Designing a Minibinder Against an Archaeal RNA 2',3'-Cyclic Phosphodiesterase

The target is an RNA 2',3'-cyclic phosphodiesterase from Archaea, possibly one domain of a longer protein. The binder is a minibinder of 74 residues.

Target sequence: MRVFIAMDIKSNAIKDNIIKKQKDILANINAKPIKAEQLHFTLMFLGEISDAMLESIKEKLNEIKFKPINVKYKGVGAFPNTRSARIIWIGVDEESSKELKKIAKMIEDKLASLGFTTDKEFTPHITILRVKNKVNCNNIISDEEFGEEILDEIKVKKSELRPSGPVYSDLFTIHAS
Starting binder sequence: MSEEIKELYEDLDEFLKESGEYGVDDEMQEFLKKAKSKAKSKEDLFNRILNLHNQRYGPFEGEDYDKFRALLKR

Structure prediction before any mutation:
Amino acid sequence: MRVFIAMDIKSNAIKDNIIKKQKDILANINAKPIKAEQLHFTLMFLGEISDAMLESIKEKLNEIKFKPINVKYKGVGAFPNTRSARIIWIGVDEESSKELKKIAKMIEDKLASLGFTTDKEFTPHITILRVKNKVNCNNIISDEEFGEEILDEIKVKKSELRPSGPVYSDLFTIHAS
Amino acid sequence: MSEEIKELYEDLDEFLKESGEYGVDDEMQEFLKKAKSKAKSKEDLFNRILNLHNQRYGPFEGEDYDKFRALLKR
Repeated sequence: MRVFIAMDIKSNAIKDNIIKKQKDILANINAKPIKAEQLHFTLMFLGEISDAMLESIKEKLNEIKFKPINVKYKGVGAFPNTRSARIIWIGVDEESSKELKKIAKMIEDKLASLGFTTDKEFTPHITILRVKNKVNCNNIISDEEFGEEILDEIKVKKSELRPSGPVYSDLFTIHAS
Repeated sequence: MSEEIKELYEDLDEFLKESGEYGVDDEMQEFLKKAKSKAKSKEDLFNRILNLHNQRYGPFEGEDYDKFRALLKR
């Protein structure tokens, strides 16, 4: 099964703000929106995982202790660039970025003994749209704020590719203490 | 590093830069180079680059995954 580790956006008000932003962008850009219930930060993508390896991952992740983090959602951007975007994303402020990177590092350190290593110094981001055609997205770049919330759950998720696109389901949750 | 791993990397790197005509950002390019240096086999390299792509840009859509995977079996 395809497995990744994530933190979900929880606030319905923030999700509503993101959905409104998606609709504004879709008025001028051909893209596929990410569903509100699938909005998340990817902390680590693990790839194809056996059931036995998933149990080992759960045991290691249960050793993690982390405190709830305050996340301020800020900024609209595109990867790899705004002239030829593949995805459109929402970012976080600098302090939130530092906290998310710390959690991602804790996860990498715990899973290193199982053979999972990566450089996870990517800027934390939430994909909100997948762009279908080469389109200039310069007019969507902003420092817009989408809200602030406390996140206190790390999720291990399954990713299944279906004709309608990827579908995610929760396999395991680690709660902040 | 084996010649097979090096050749596959060049094909995968070229695909990522050309398949969407989007290129890769500078940070992603650094991670791809690290994946190249760490890879122990063609399959290991393929999986490392696929995971980096999926984490940064999301999963491949449509026929792009099949085209990308076919590079491993050349």

The structures are predicted, and the effect of each substitution is inferred from how a structure prediction model rates the resulting interface; nothing here is measured.

The site combines target strands, which supply Arg2, Phe45 to Glu48, Phe79, Arg86 and Arg130, with loops that supply Pro80, Thr117 to Lys120, His125 and Lys132 to Lys134. It is rich in positive charge, with exposed aromatic and proline surfaces and acidic points at Glu48 and Asp119. In the starting model, helix 3 of the binder lies across the middle of this surface. Its Arg56 and Tyr57 rest on Phe79, and its Asn51 and Asn54 lie against Phe45. The loop before helix 2 approaches Pro80 and Arg86, while Glu61, just before helix 4, forms a salt bridge with Arg130. Each candidate below is compared with the parent, the best design so far.

1. The predicted outcome of L50Y/R56K, two substitutions in helix 3, is a loss of binding to the target. In the parent, binder Leu50 has no steady target contact, whereas Arg56 lies against target Phe79 and Phe122 and its backbone hydrogen-bonds to His125. In the candidate, neither new side chain is placed reliably. Lysine keeps the positive charge of arginine but lacks its flat, broad head group, which may suit the aromatic surface less well. The pair alone cannot show which substitution is responsible. The parent is retained.

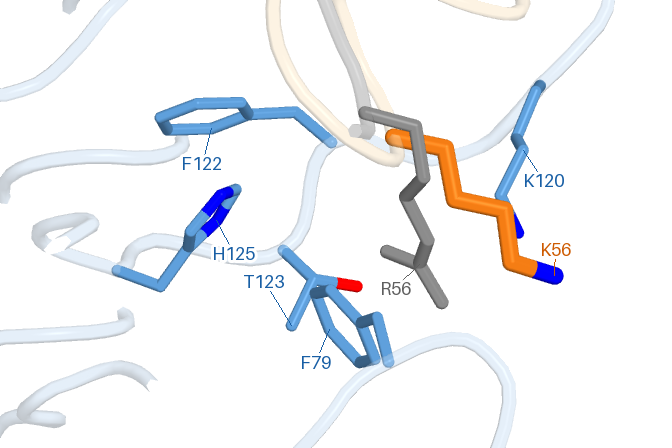
Close-up of R56K from the paired candidate, with the old side chain in gray, the new one in orange and target residues, including Phe79, Phe122 and His125, in blue. Only one of the repeated predictions is pictured each time, with dashes for its possible hydrogen bonds; the discussion ignores those that don't recur across predictions.

2. With the starting design still the baseline, R56K alone is predicted to lower affinity for the target. The same contacts with Phe79, Phe122 and His125 are at stake, and Lys56 again has no dependable position. The lysine is therefore enough to cause a predicted loss without L50Y, whose own effect stays unknown. Charge alone does not appear to satisfy this position. The parent is unchanged.

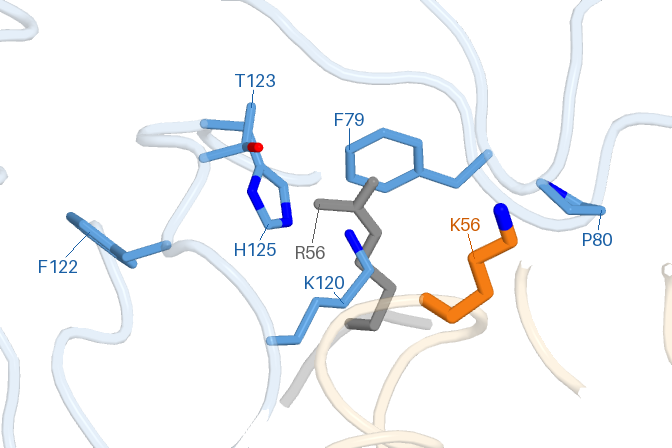
Close-up of R56K as a single substitution, with target residues Phe79, Pro80, Phe122 and His125.

3. A loop tyrosine exchanged for histidine, Y22H in the binder — this is predicted to leave binding to the target as it is. Tyr22 rests on target Pro80, Arg86 and Lys134. His22 keeps Pro80 and Arg86, gives up Lys134 and touches Ala85 instead. Its side chain hydrogen-bonds to the backbone of Ala85, and its own backbone bonds to Ser84. The new polar contacts may simply offset the loss of the larger tyrosine surface. The substitution is not carried forward.

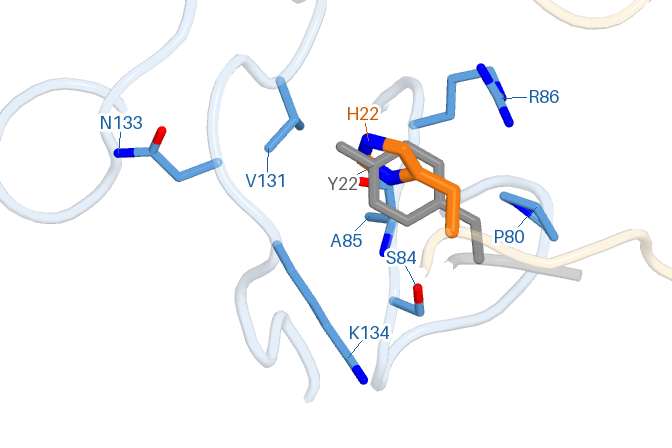
Close-up of Y22H, with target residues Pro80, Ser84, Ala85, Arg86 and Lys134.

4. If we introduce L52Q in helix 3, what we should see, according to the model, is looser binding. Leu52 lies against target Phe122 in the parent, and Gln52 has no reliable placement there. A polar amide is probably a poorer partner than leucine for an aromatic ring. The parent keeps Leu52.

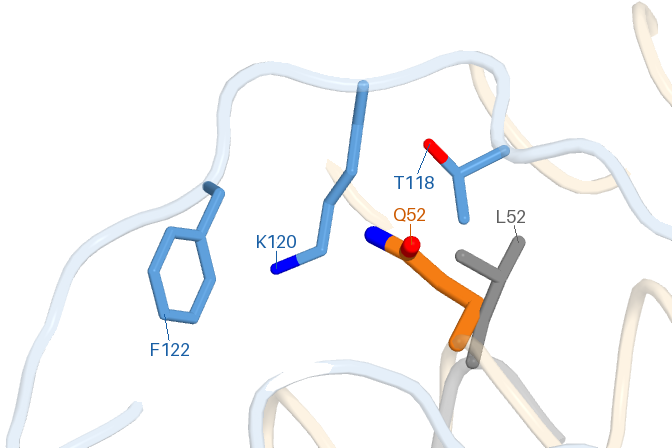
Close-up of L52Q, with target residues Thr118, Lys120 and Phe122.

5. According to the prediction, G62K, at the helix 4 end of the interface, makes the binder better at holding the target. Gly62 has no steady contact, while Lys62 lies along target Leu161, Arg162 and Pro163. Nearby, binder Tyr65 now also touches Leu161, and Leu52 reaches Asp119 and Lys120. In exchange, Tyr22 leaves Arg86, Phe31 leaves Phe122, and His53 loses its hydrogen bond to Arg86. The long aliphatic part of lysine plausibly covers surface that glycine cannot reach. G62K is carried forward, and the design containing it becomes the parent.

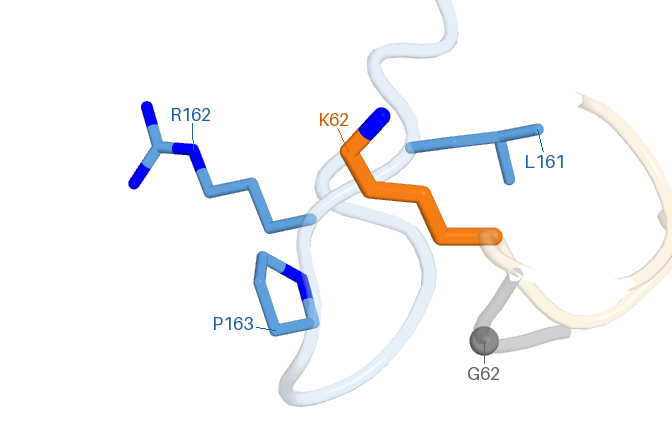
Close-up of G62K, with the old binder laid onto the new pose and target residues Leu161, Arg162 and Pro163.

6. The predicted outcome of Y57V, in helix 3, is a loss of binding to the target. Tyr57 spreads over target Phe79, Pro80 and Arg86, and Val57 is not confidently positioned against any of them. Valine is smaller and has no aromatic ring, so it probably cannot cover the same surface. The parent keeps Tyr57.

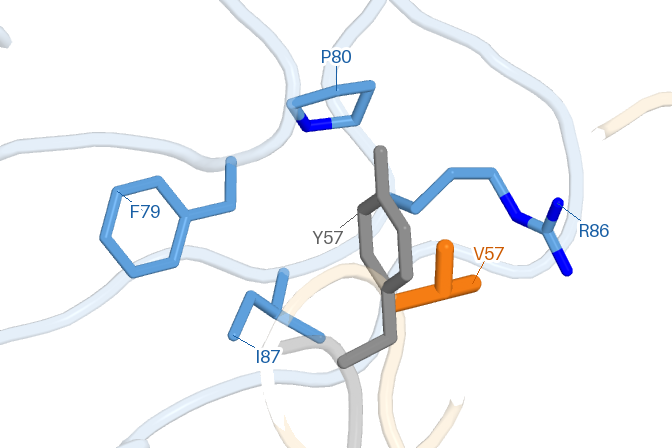
Close-up of Y57V, with target residues Phe79, Pro80, Arg86 and Ile87.

7. With the G62K design as the baseline, E21L/L52M, one substitution in the loop before helix 2 and one in helix 3, is predicted to keep affinity for the target about level. Glu21 lies against target Arg86 and Lys134, but Leu21 makes only slight contact with Arg86. Leu52 touches Asp119 and Lys120, and Met52 only grazes Lys120. Elsewhere, binder Glu27 gains a salt bridge with Lys120, and Phe31 moves from Lys120 to Asp119. The new salt bridge may compensate for the thinner contacts, though the separate effects cannot be told apart. Neither substitution is kept.

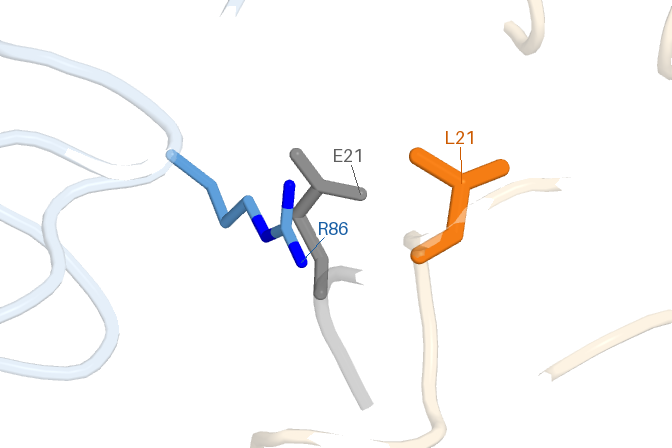
Close-up of E21L, with the old binder laid onto the new pose and target residue Arg86.

8. A charge introduced in helix 3 and another reversed in helix 4, N51D/R69E in the binder — together they are predicted to weaken binding to the target. Asp51 keeps the contact of Asn51 with target Phe45 and adds a salt bridge with Arg2. Arg69, by contrast, has a salt bridge with Glu48 that Glu69 cannot make, and the new residue has no steady contact. Binder Glu61 gains a salt bridge with Lys32. The loss at position 69, where like charges would now face each other, is a plausible cause, but neither substitution is tested alone. The parent stands.

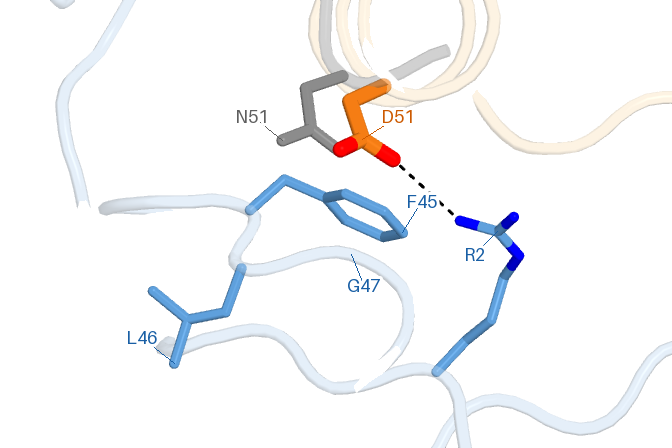
Close-up of N51D, with target residues Arg2, Phe45, Leu46 and Gly47.

9. If we introduce Y22H again, now alongside Lys62, the model expects tighter binding. In this parent, Tyr22 has no steady contact. His22 settles against target Arg86, Asn133 and Lys134, its side chain hydrogen-bonds to the backbone of Lys132, and its backbone bonds to Lys134. In helix 3, Phe46 gains contact with Glu48, and Asn47 gains contact with Gly47 and a side-chain hydrogen bond to the backbone of Glu48. Glu21 loses Lys134, Leu52 loses Lys120 and Arg56 loses Phe79. A compact, polar ring seems to fit this loop surface well, but the earlier level result shows that its value depends on the surrounding design. Y22H joins G62K in the new parent.

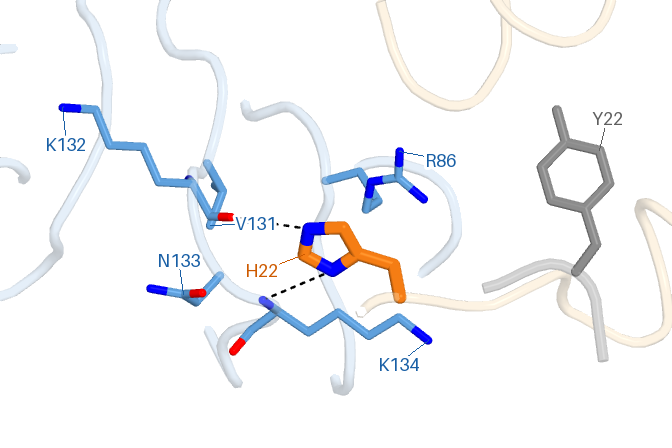
Close-up of Y22H in the G62K background, with the old binder laid onto the new pose and target residues Arg86, Lys132, Asn133 and Lys134.

10. According to the prediction, G23T, in the same loop, makes the binder worse at holding the target. Gly23 only skims target Arg86 and Lys134, and Thr23 only skims Pro80 and Ser84. The larger change is next door, where His22 loses its contacts with Arg86 and Asn133 and its hydrogen bond to the Lys132 backbone. Gains by Ala35 at Asp119, and by Arg56 at Phe79 and His125, do not make up for this in the prediction. The added bulk of threonine may disturb the loop that positions His22. Gly23 stays in the parent.

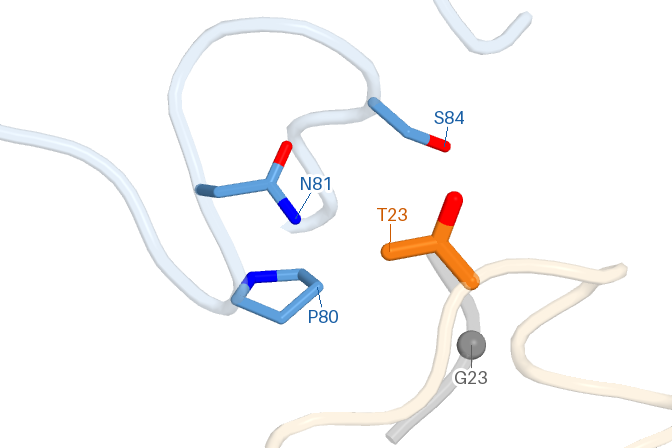
Close-up of G23T, with the old binder laid onto the new pose and target residues Pro80, Asn81 and Ser84.

11. The predicted outcome of N54Y/P59Y, in helix 3 and the loop after it, is a loss of binding to the target. Tyr54 keeps the contact with target Phe45. Tyr59 keeps Arg130, adds Leu161 and Pro166, and forms a backbone hydrogen bond to Arg130. Yet His22 loses its hydrogen bonds to Lys132 and Lys134, and Phe46 loses Glu48. Fitting two bulky rings may cost more elsewhere than they add locally, but the pair does not show which one matters. The parent is unchanged.

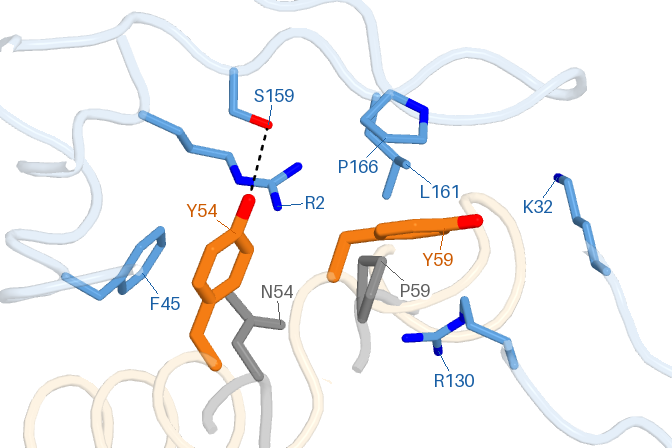
Close-up of P59Y and N54Y, with target residues Phe45, Arg130, Leu161 and Pro166.

12. With the Y22H/G62K design as the baseline, A35T, in helix 2, is predicted to lower affinity for the target. Ala35 has only a light contact with target Asp119, and Thr35 has no steady one. Arg56 and Tyr57 gain Phe79, while His22 loses Asn133 and its bond to the Lys132 backbone, and Phe31 loses Lys120. So small a local change does not clearly explain the result. Ala35 is retained.

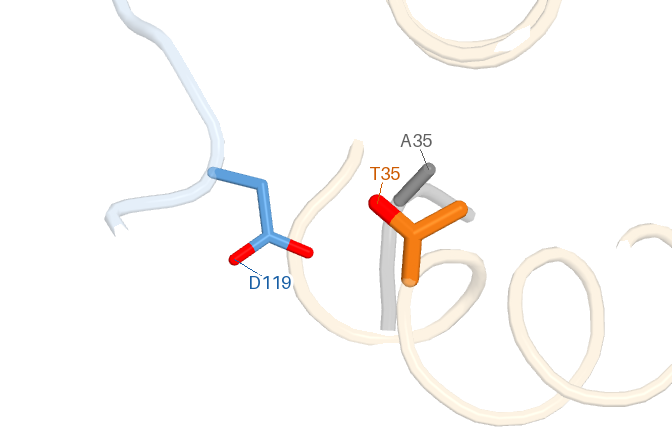
Close-up of A35T, with target residue Asp119.

13. Two helix 3 changes, R48I/N54D in the binder — together they are predicted to weaken binding to the target by a large margin. Arg48 hydrogen-bonds to target Thr117 and forms a salt bridge with Asp119, whereas Ile48 has no steady contact. Asp54 keeps Phe45 and gains a salt bridge with Arg2. The whole pose shifts, and His22 loses its hydrogen bonds to Lys132 and Lys134. Isoleucine cannot replace the charge of arginine beside Asp119, which probably contributes, though the pair leaves the causes unseparated. Neither change is kept.

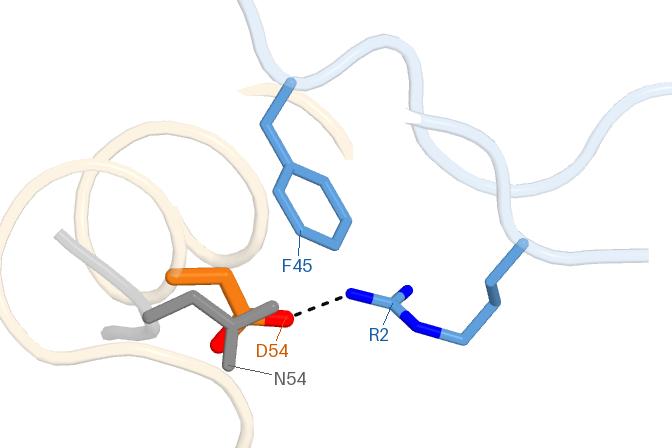
Close-up of N54D, with target residues Arg2 and Phe45.

14. If we introduce K38Q in helix 2, what the model leads us to expect is much looser binding. Lys38 forms a salt bridge with target Asp119, and Gln38 makes only marginal contact with it. Phe46 also loses Glu48. Glutamine is polar but uncharged, so the loss of the charge pair is a likely reason for the drop. The parent keeps Lys38.

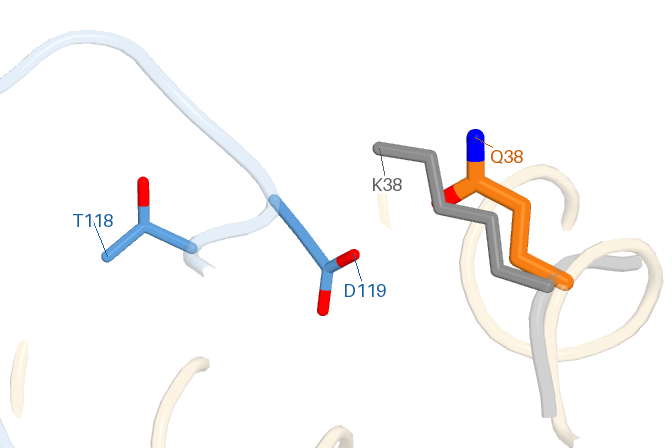
Close-up of K38Q, with target residues Thr118 and Asp119.

15. According to the prediction, F46R/Y65I, in helices 3 and 4, makes the binder far worse at holding the target. Phe46 lies against target Glu48. Tyr65 touches Arg2 and Leu161 and hydrogen-bonds to Glu48. Neither replacement has a trustworthy position. Isoleucine cannot make the hydrogen bond of tyrosine, which may account for part of the loss, but the share of each substitution is unknown. The parent stands.

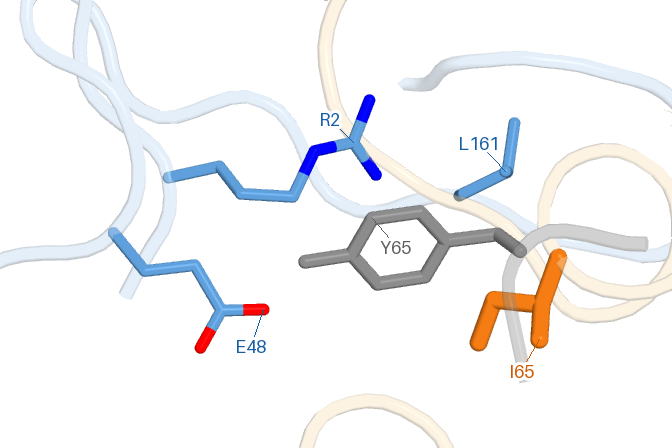
Close-up of Y65I, with the variant laid onto the earlier design's pose and target residues Arg2, Glu48 and Leu161.

16. The predicted outcome of K38R/Q55D, in helices 2 and 3, is a gain in binding to the target. Arg38 keeps the salt bridge with target Asp119 and adds side-chain hydrogen bonds to Thr117 and to the backbone of Thr118. Asp55 keeps the contact of Gln55 with Phe45 and adds a salt bridge with Lys120. Ala35 and Leu52 also gain contact with Asp119 and Lys120 respectively, and Arg56 no longer sits close to the like charge of Lys120. Both substitutions place suitable charge opposite the target, but their contributions are not separated. Both are carried forward, joining Y22H and G62K in the parent.

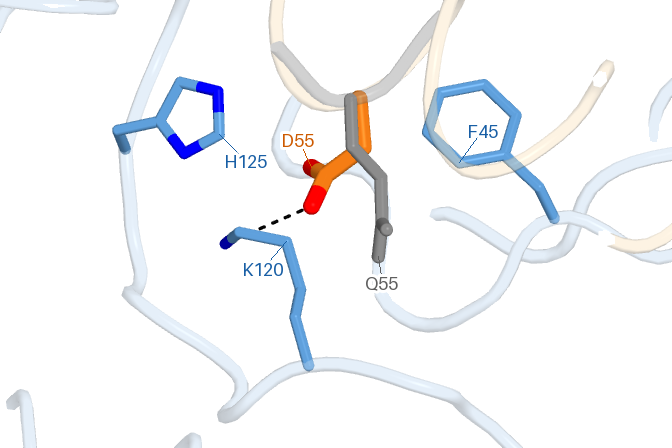
Close-up of Q55D, with target residues Phe45, Lys120 and His125.

17. With this four-substitution design as the baseline, L50S/N54E, in helix 3, is predicted to keep affinity for the target about the same. Leu50 makes slight contact with target Arg2, Gly47 and Glu48, and Ser50 only with Arg2. Glu54 keeps Phe45 and gains a salt bridge with Arg2. Lys34 gains Asp119, while Phe46 loses Glu48. The added charge pair may be balanced by contact lost elsewhere. Neither substitution is adopted.

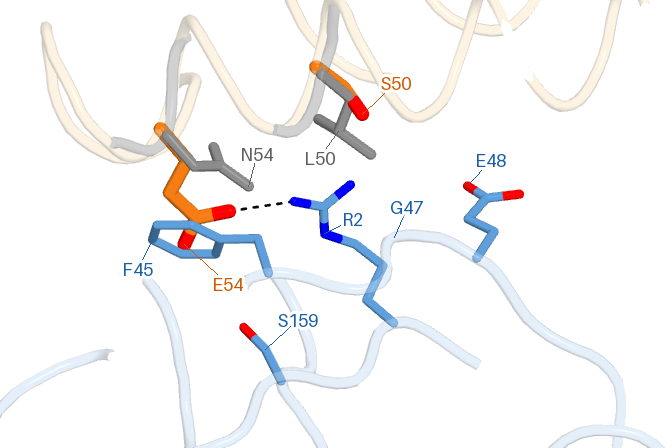
Close-up of N54E and L50S, with target residues Arg2, Phe45, Gly47 and Glu48.

18. A polar swap in the loop before helix 2, S19N in the binder — this is predicted to leave binding to the target as it is. Neither Ser19 nor Asn19 has a steady target contact, which fits the level result. The parent keeps Ser19.

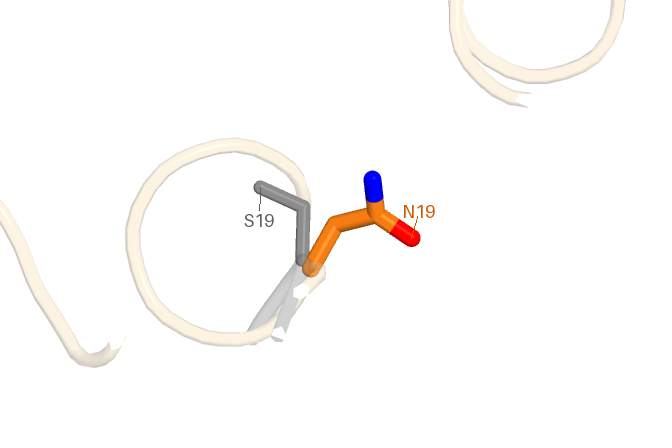
Close-up of S19N, where no target residue is close enough to be drawn.

The best design overall carries Y22H, K38R, Q55D and G62K, and is predicted to bind far better than the starting design.

Final binder sequence: MSEEIKELYEDLDEFLKESGEHGVDDEMQEFLKKAKSRAKSKEDLFNRILNLHNDRYGPFEKEDYDKFRALLKR

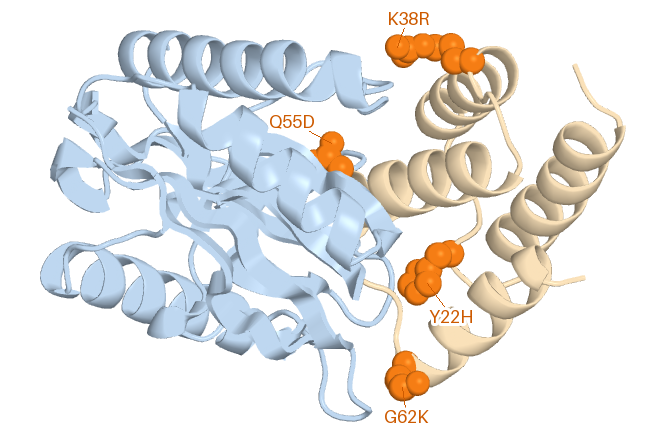
The whole final complex, with the target in pale blue, the binder in pale orange and the side chains that differ from the start shown as orange spheres.

What this target wants from a binder, as far as the predictions show, is charge matched to each patch and broad side chains over its exposed surfaces. Near Asp119, they favor positive charge at binder positions 38 and 48. Losing the charge at 38 is costly by itself, while the evidence at 48 comes from a pair. Arginine at 38 and aspartate at 55, facing Lys120, are favored together.

In the middle of the site, the predictions favor arginine over lysine at 56, tyrosine over valine at 57 and leucine over glutamine at 52. At the edges, they favor lysine at 62, along Leu161 to Pro163, and histidine at 22, near Lys132 to Lys134, although the histidine helps only once Lys62 is present. Gly23 and Ala35 are best left small.

Phe46, Tyr65 and Arg69 also appear worth keeping around Glu48, but they are tested only in pairs. An acid at 51 or 54 can reach Arg2, yet no candidate containing one is predicted to improve binding. The main things to avoid are removing positive charge near Asp119, trimming the large side chains at 56 and 57, and judging a substitution by its local contacts alone.